User: The target is the phage tail assembly chaperone protein (TAC) from the Terrabacteria group.

Target sequence: MGKMGVTLELDRPRTLRYGMNALVKIEELTGKPISKLDLENISMKDLRTIVYGGLFHEDKSLTPEVVGNLIDEYSSMETVAEKLGKAMELAFGGGKSKRPAVKKNKEENGALTDS

Starting antibody Fv: VH: EVQLVESGAEVKKPGSSVKVSCKASGDTFSNSVISWVRQAPGQGLEWMGGINPSFGSINYAQKFQGRVTITADESTSTAYMELSSLRSEDTAVYYCARESLFPLLLVKTNKNAYVWGQGTTVTVSS VL: QSALTQPASVSGSLGQSVTISCTGSSSDIGDLKYVSWYQQHPGKAPNLMIYDTTRYSGVSNRFSGSKSGNTASLTISGLQAEDEADYYCSSRASYSNWVFGGGTKLTVL

Computed backbone of the complex, before any changes:
């Protein structure tokens, strides 16, 4: 169920998948756990690294730079972002703490006593 | 905490053009698409097109291809929609909307994932 | 005209539950994975309520979305007066196409 990746059409169909080894690779390259990456304001460098980490399981010859070139030639950033979101939801579905960091709205009053 | 502020109401004659602006305040256009959606009086919502400001990629709805031009200035966090050859049936409220590129990951916890402007009323009459 | 079909109106009494349907036509939206629901009060911009089946941040748990086959449904339980509004479903198959249903006027009796 969560083991299947999401197909990303590049030079050939490739599978985005975010297992433990993908998370470790991303942490090694960005210097921070994926849970601390701010998706609202993520840099293109970090975004490319996340995509690369999700493809690494299938093709260890890739580099982040090669992945950038593949996106430019065969896809679009909008398509990649959509597929990335699906792959992460498959890997982290159910609201677990392994998700990339998101900035919460300032209306974080979770006091049940108020409602 | 992004707000989208649109330019003021316009009254236009048939055959002319209108350009509506949409400025993001409080944050940037990063990692988003800015879309334009209109609503004629008493009618439903109709998508016109959108732009990814960081990449400049643009998509237009087929119905408006050739009459609509969407642009963005990332340095001012402002998107623009220009509609030409106006007709009376173009009378509508024109909304801009910021759509996150990561909705499945953000919508549960982040109100900036989808933000709408308050709309710009454009009236086309002779 | 719209590829997404909604009833023109629904009504319910305070405290009841109502369900608004949204049915896709054709294979382009036969799998409604990204159907979203918007609430619009008169004179106001639409507000996202449900993205796919996930409640948008800050939306009351009285609102829920579900899907089966070519039909997505918005269910509002415990109807309150403020729920009286127009409701739109939408499908976003890609960033090159965003389709809205015709809208459903909810009247709270």
């Amino acid at each position: 169920m969560g083991k299947m990746g999401v197909t990303l059409e590049l030079d050939r169909p490739r599978t985005l998948r975010y297992g433990m080894n993908a998370l470790v690779k991303i942490e090694e390259l960005t210097g921070k756990p994926i849970s601390k990456l701010d998706l609202e304001n993520i840099s293109m460098k970090d975004l490319r690294t996340i995509v690369y980490g999700g493809l690494f399981h299938e093709d260890k010859s890739l580099t982040p730079e090669v992945v950038g070139n593949l996106i430019d030639e065969y896809s679009s950033m909008e398509t990649v972002a959509e597929k990335l979101g699906k792959a992460m939801e498959l890997a982290f579905g159910g609201g677990k703490s392994k998700r990339p960091a998101v900035k919460k709205n300032k209306e974080e009053n979770g006091a049940l006593t108020d409602s | 905490e992004v707000q989208l502020v649109e330019s003021g109401a316009e009254v236009k004659k048939p055959g002319s053009s209108v350009k509506v602006s949409c400025k993001a305040s409080g944050d940037t256009f990063s990692n988003s698409v800015i879309s334009w959606v209109r609503q004629a009086p008493g009618q439903g919502l109709e998508w016109m097109g959108g732009i990814n400001p960081s990449f400049g990629s643009i998509n237009y709805a087929q119905k408006f291809q050739g009459r609509v031009t969407i642009t963005a200035d990332e340095s001012t966090s402002t998107a623009y929609m220009e509609l030409s050859s106006l007709r009376s049936e173009d009378t509508a409220v024109y909304y801009c909307a910021r759509e996150s590129l990561f909705p499945l990951l953000l919508v549960k916890t982040n109100k900036n994932a989808y933000v709408w402007g308050q709309g710009t009323t454009v009236t086309v009459s002779s | 005209q719209s590829a997404l079909t909604q009833p023109a109106s629904v009504s319910g009494s305070l405290g009841q539950s109502v369900t608004i349907s949204c049915t896709g036509s054709s294979s382009d939206i036969g799998d409604l994975k990204y159907v979203s629901w918007y609430q619009q009060h008169p004179g106001k911009a639409p507000n996202l309520m449900i993205y796919d089946t996930t409640r948008y941040s800050g939306v009351s748990n009285r609102f829920s979305g579900s899907k089966s086959g070519n039909t997505a449904s918005l269910t509002i339980s415990g109807l309150q007066a403020e729920d009286e509004a127009d409701y739109y479903c939408s499908s976003r198959a890609s960033y090159s196409n965003w389709v809205f249903g015709g809208g459903t006027k909810l009247t709270v009796l």

Every structure and outcome discussed here is a computed prediction, and none comes from an experiment.

The first design is VH L105W, numbering sequentially along each chain. Leu105, in CDR-H3, rests against target Leu39, Gly85 and Met88. Does the edit render the binder less effective?

Model: Yes, it is predicted to be less effective, so the starting design remains the running best. The variant cannot be placed reliably on the target, which leaves its contacts unknown. Tryptophan is probably too bulky for a nonpolar space that accommodates leucine.

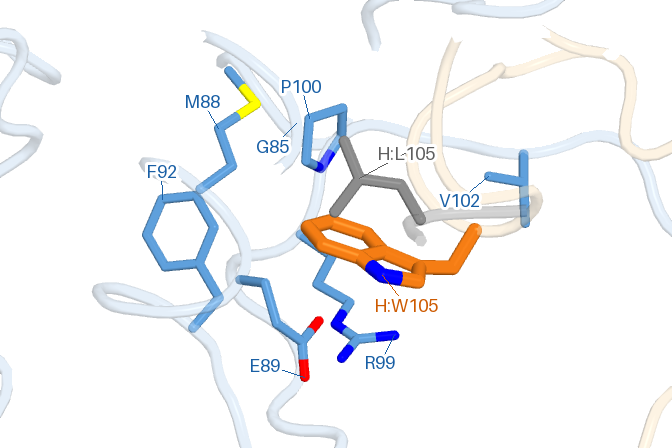
VH L105W laid onto the earlier pose, with the old side chain in gray, the new one in orange and target residues, including Gly85, Met88 and Glu89, in blue. In every panel, a dashed line is a polar contact in that particular model; the text follows the consensus of the predictions, so the two can differ.

User: In CDR-H1, VH Asn31 hydrogen bonds to the backbone of target Leu39, Glu40 and Ile42. Would an N31R variant outcompete the running best?

Model: No, the prediction is that it would lose. No dependable binding geometry emerges for it. A short amide can both donate and accept hydrogen bonds along a loop's backbone, and the much longer arginine may be unable to fit at such close range.

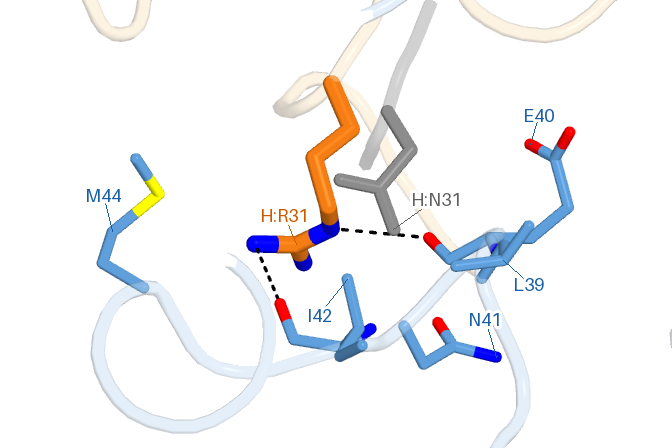
VH N31R beside target Leu39, Glu40, Asn41, Ile42 and Met44.

User: VH Leu104, in CDR-H3, lies against target Lys86. Is the binder improved by L104E?

Model: It appears so, with a large gain in predicted binding, and this becomes the running best. Glu104 sits against target Gly85 and Glu89 and hydrogen bonds to the backbone of Lys86.

The binder also shifts. VH Phe55 gains contact with target Glu78 and Ala81, and VH Asn59 forms a hydrogen bond to Glu78 as VH Asn52 loses its own. VH Asn31 gives up its bonds to the backbone of target Leu39 and Glu40. A polar side chain likely suits this charged stretch of helix better than leucine, though some of the benefit may come from the repositioning.

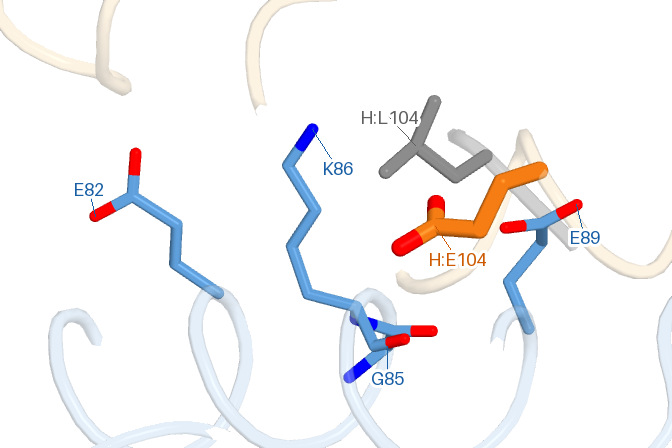
VH L104E with target Glu82, Gly85, Lys86 and Glu89.

User: VL Tyr95, in CDR-L3, leans on target Glu78 and Glu82. Does Y95N make the binder less effective?

Model: Yes, far less effective in the prediction. Asn95 keeps no consistent contact with the target, and the binder moves. VH Asn31 regains its bond to the backbone of target Glu40, but VH Phe55, Asn59 and Phe102 lose their respective contacts with target Ala81, Glu78 and Gly85. The broad ring may brace the binder against the helix in a way that a small amide cannot.

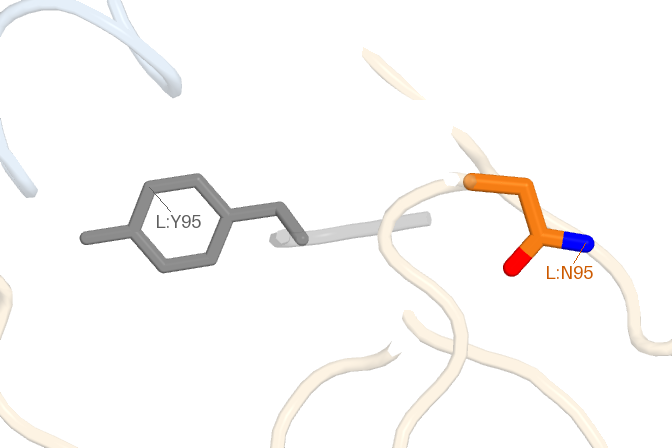
VL Y95N with the old binder laid onto the new pose and no target residue near enough to draw.

User: VH Phe55, in CDR-H2, nestles among target Met44, Leu47, Met77, Glu78 and Ala81. Would the F55L variant outcompete the running best?

Model: No, it is expected to lose by a wide margin. Its placement on the target is too uncertain to describe contacts. Leucine is still hydrophobic, so this largely nonpolar patch seems to need the size and flat face of the ring as well.

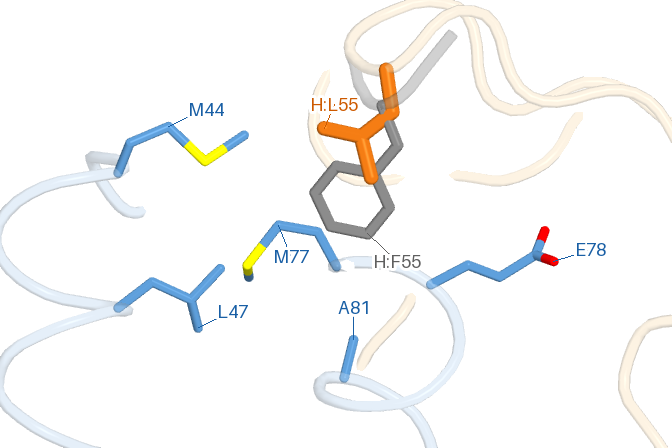
VH F55L laid onto the earlier pose, among target Met44, Leu47, Met77, Glu78 and Ala81.

User: VH Leu106, in CDR-H3, touches target Glu40. Is the binder improved by L106V?

Model: It appears not; predicted binding hardly changes, and leucine stays. Val106 contacts target Leu39 instead, while VH Phe102 loses touch with target Met88. The position seems able to accommodate either aliphatic side chain.

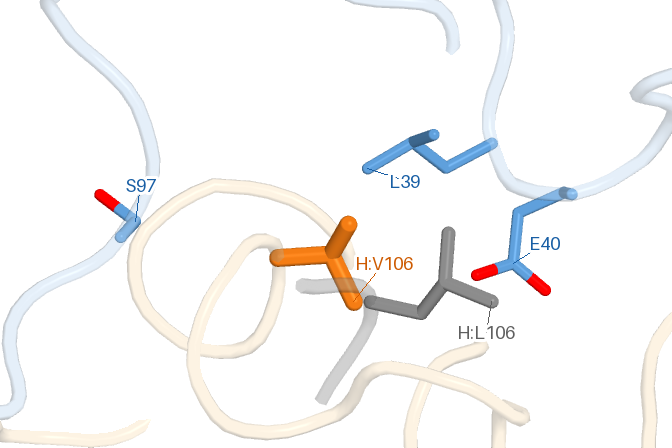
VH L106V near target Leu39, Glu40 and Ser97.

User: VH Ser54, in CDR-H2, only grazes target Met44. Does S54M render the binder less effective?

Model: No, it is predicted to be more effective, and S54M joins L104E in the running best. Met54 settles against target Met44. Elsewhere, VH Thr28 meets target Glu40 and VH Leu106 meets target Leu39, although VH Ser57 loses its hydrogen bond to target Glu78. The longer, flexible methionine probably covers hydrophobic surface that serine can scarcely reach.

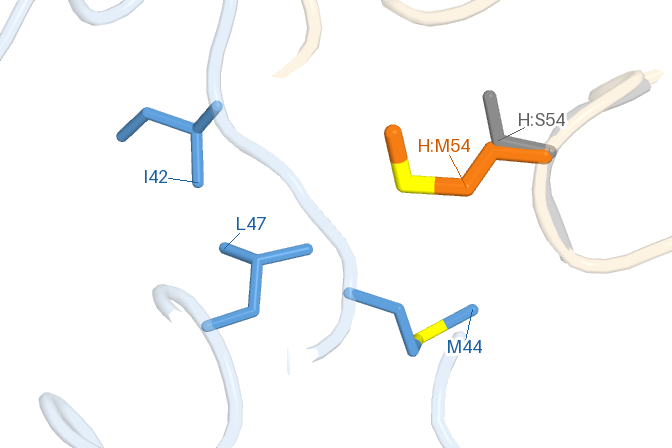
VH S54M with the old binder laid onto the new pose, beside target Ile42, Met44 and Leu47.

User: VH Glu104 contacts target Gly85 and Glu89 and bonds to the backbone of Lys86. Would an E104H variant beat the running best to the target?

Model: No, it would plausibly lose, according to the prediction. His104 retains only the Glu89 contact, the binder shifts, and VH Phe102 parts from target Met88. Polarity alone therefore seems insufficient. Both leucine and histidine lack glutamate's backbone bond, and both lack its negative charge, which may help near target Lys86.

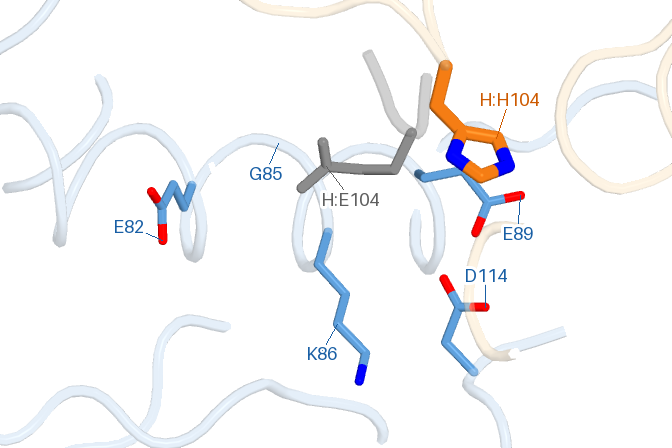
VH E104H with target Glu82, Gly85, Lys86 and Glu89.

User: VH Asn52, in CDR-H2, now makes only glancing contact with target Glu78. Is the binder improved by N52I?

Model: It appears so. Computed binding improves, and N52I is carried forward in the running best. Ile52 presses against target Glu78, VH Met54 extends its contacts to target Ser43 and Leu47, and VH Asp27 gains a hydrogen bond to target Asn41. Glutamate has a nonpolar stem beneath its charged tip, and isoleucine may make better use of that surface than an asparagine that has lost its hydrogen bond.

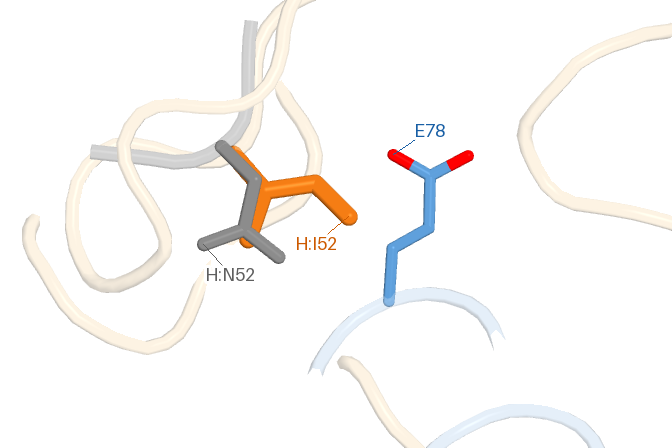
VH N52I next to target Glu78.

User: VH Phe102, in CDR-H3, sits among target Leu39, Leu47, Ala81, Leu84, Gly85 and Met88. Does F102L leave the binder less effective?

Model: Yes, its modelled binding is weaker. Of those partners, Leu102 keeps only Ala81 and Leu84. The binder moves, bringing VH Leu101 onto target Ala81 and VH Leu105 onto target Phe92, but Leu105 leaves target Glu89 and VH Glu104 loses its bond to the backbone of target Lys86. Leucine likely underfills a hydrophobic pocket that phenylalanine spans.

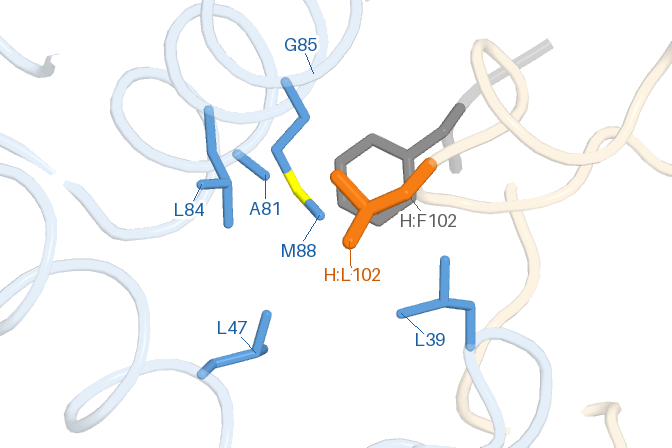
VH F102L among target Leu39, Leu47, Ala81, Leu84, Gly85 and Met88.

User: VH Lys111, in CDR-H3, has no lasting contact with the target. Would the K111P variant outcompete the running best?

Model: Plausibly not; they are predicted to be evenly matched, so lysine stays. Pro111 does not engage the target either, and the hydrogen bond between VH Asp27 and target Asn41 disappears. Proline restricts the backbone, but the loop apparently tolerates that here.

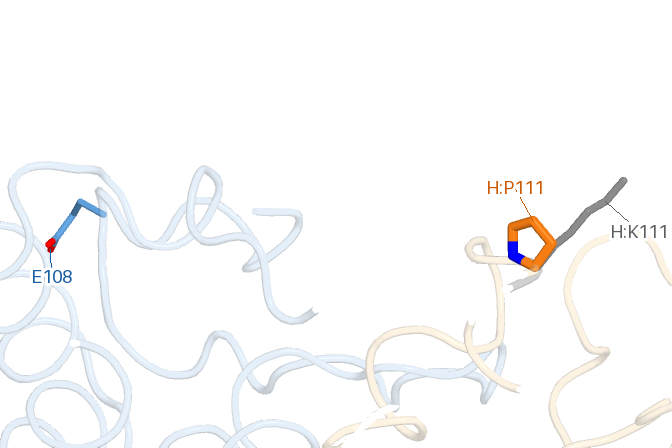
VH K111P with target Glu108.

User: Its neighbor, VH Asn110, hydrogen bonds to target Glu40 and touches target Val102. Is the binder improved by N110S?

Model: It appears not; computed binding is about the same, and the edit is not kept. Ser110 merely brushes Glu40. The contacts do not explain why losing the hydrogen bond costs so little.

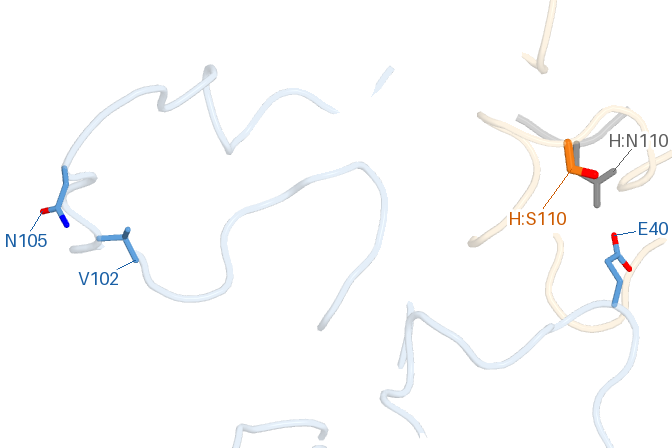
VH N110S near target Glu40, Val102 and Asn105.

User: VL Ala93, in CDR-L3, just skims target Lys86. Does A93V render the binder less effective?

Model: No, it is predicted to be about equally effective, and the running best is unchanged. The binder shifts, and Val93 makes no persistent target contact. This side chain probably lies too far toward the edge of the interface for a little extra bulk to matter.

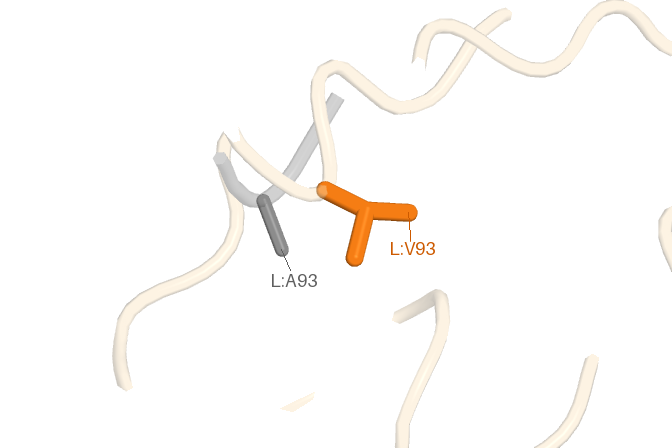
VL A93V, with no target residue close enough to be shown.

User: VL Tyr95 now lies along target Glu78, Ala81 and Glu82, and its backbone hydrogen bonds to Glu82. Would a Y95F variant outcompete the running best?

Model: Plausibly not; they look evenly matched in the prediction, and tyrosine stays. Phe95 loses the Ala81 contact but keeps the other partners and the backbone bond. Set beside the large predicted loss with asparagine, this suggests that the ring matters and the hydroxyl is dispensable.

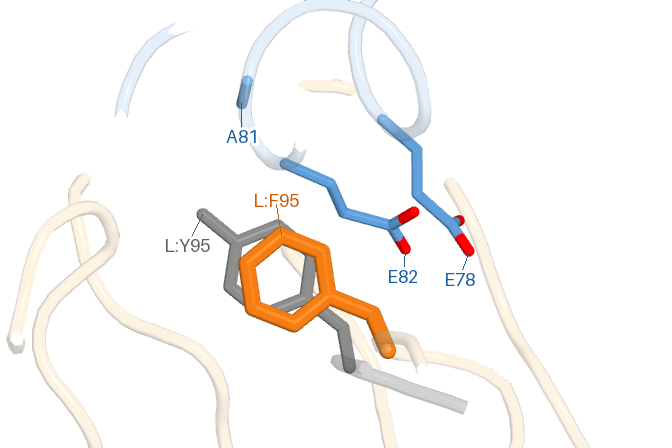
VL Y95F alongside target Glu78, Ala81 and Glu82.

User: VH Asp27, in CDR-H1, hydrogen bonds to target Asn41 and lies against target Lys104, forming a salt bridge. Is the binder improved by D27N?

Model: It appears not; expected binding stays much the same, so aspartate remains. Asn27 preserves the bond to Asn41 but loses Lys104. That salt bridge may be worth little, as is common when water competes for both charges.

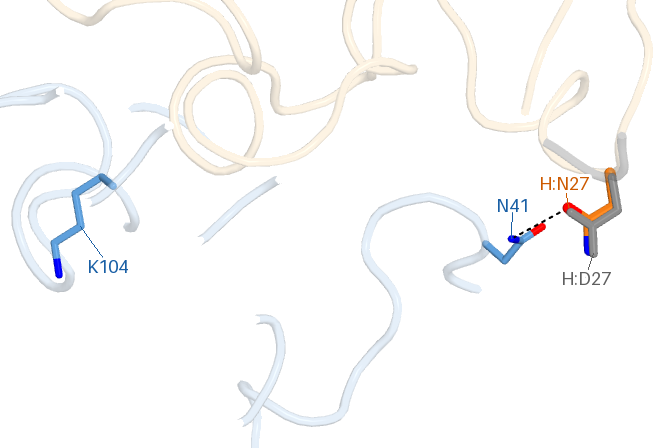
VH D27N with target Asn41 and Lys104.

User: Which design is best overall?

Model: It is the one carrying VH N52I, S54M and L104E, with VL unchanged. It is predicted to bind far better than the start, and its interface is modelled with confidence.

Its sequence: VH: EVQLVESGAEVKKPGSSVKVSCKASGDTFSNSVISWVRQAPGQGLEWMGGIIPMFGSINYAQKFQGRVTITADESTSTAYMELSSLRSEDTAVYYCARESLFPELLVKTNKNAYVWGQGTTVTVSS VL: QSALTQPASVSGSLGQSVTISCTGSSSDIGDLKYVSWYQQHPGKAPNLMIYDTTRYSGVSNRFSGSKSGNTASLTISGLQAEDEADYYCSSRASYSNWVFGGGTKLTVL

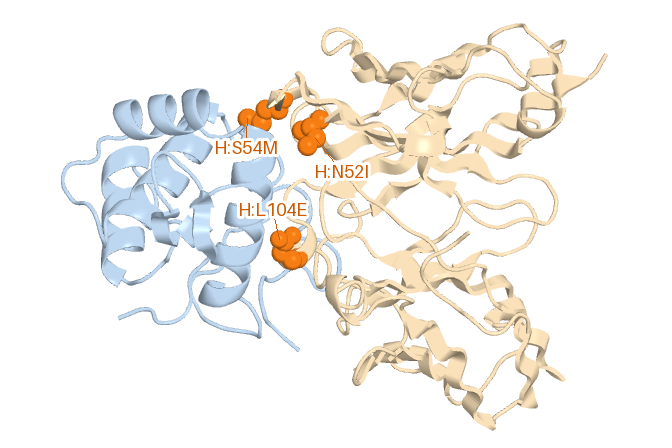
The whole complex, with the target in pale blue, the binder in pale orange and the side chains from VH N52I, S54M and L104E as orange spheres.

User: What does this target want from a binder?

Model: The predictions favor a hydrophobic core built on aromatic rings. VH Phe55 covers the patch around target Met44, Leu47 and Met77, and VH Phe102 occupies the pocket lined by target Leu39, Leu84 and Met88. At VL 95, either tyrosine or phenylalanine serves along target Glu78 and Glu82. Methionine at VH 54 and isoleucine at VH 52 extend the nonpolar contact over target Met44 and Glu78.

Around that core, they favor glutamate at VH 104 near target Lys86, the compact asparagine at VH 31 against the target loop around Ile42, and leucine at VH 105. The edits tried at VH 27, 106, 110 and 111 and at VL 93 make little predicted difference, even where a hydrogen bond or salt bridge is lost.

The predictions argue against trading the key rings for smaller side chains, putting leucine or histidine at VH 104, and adding bulk with tryptophan at VH 105 or arginine at VH 31.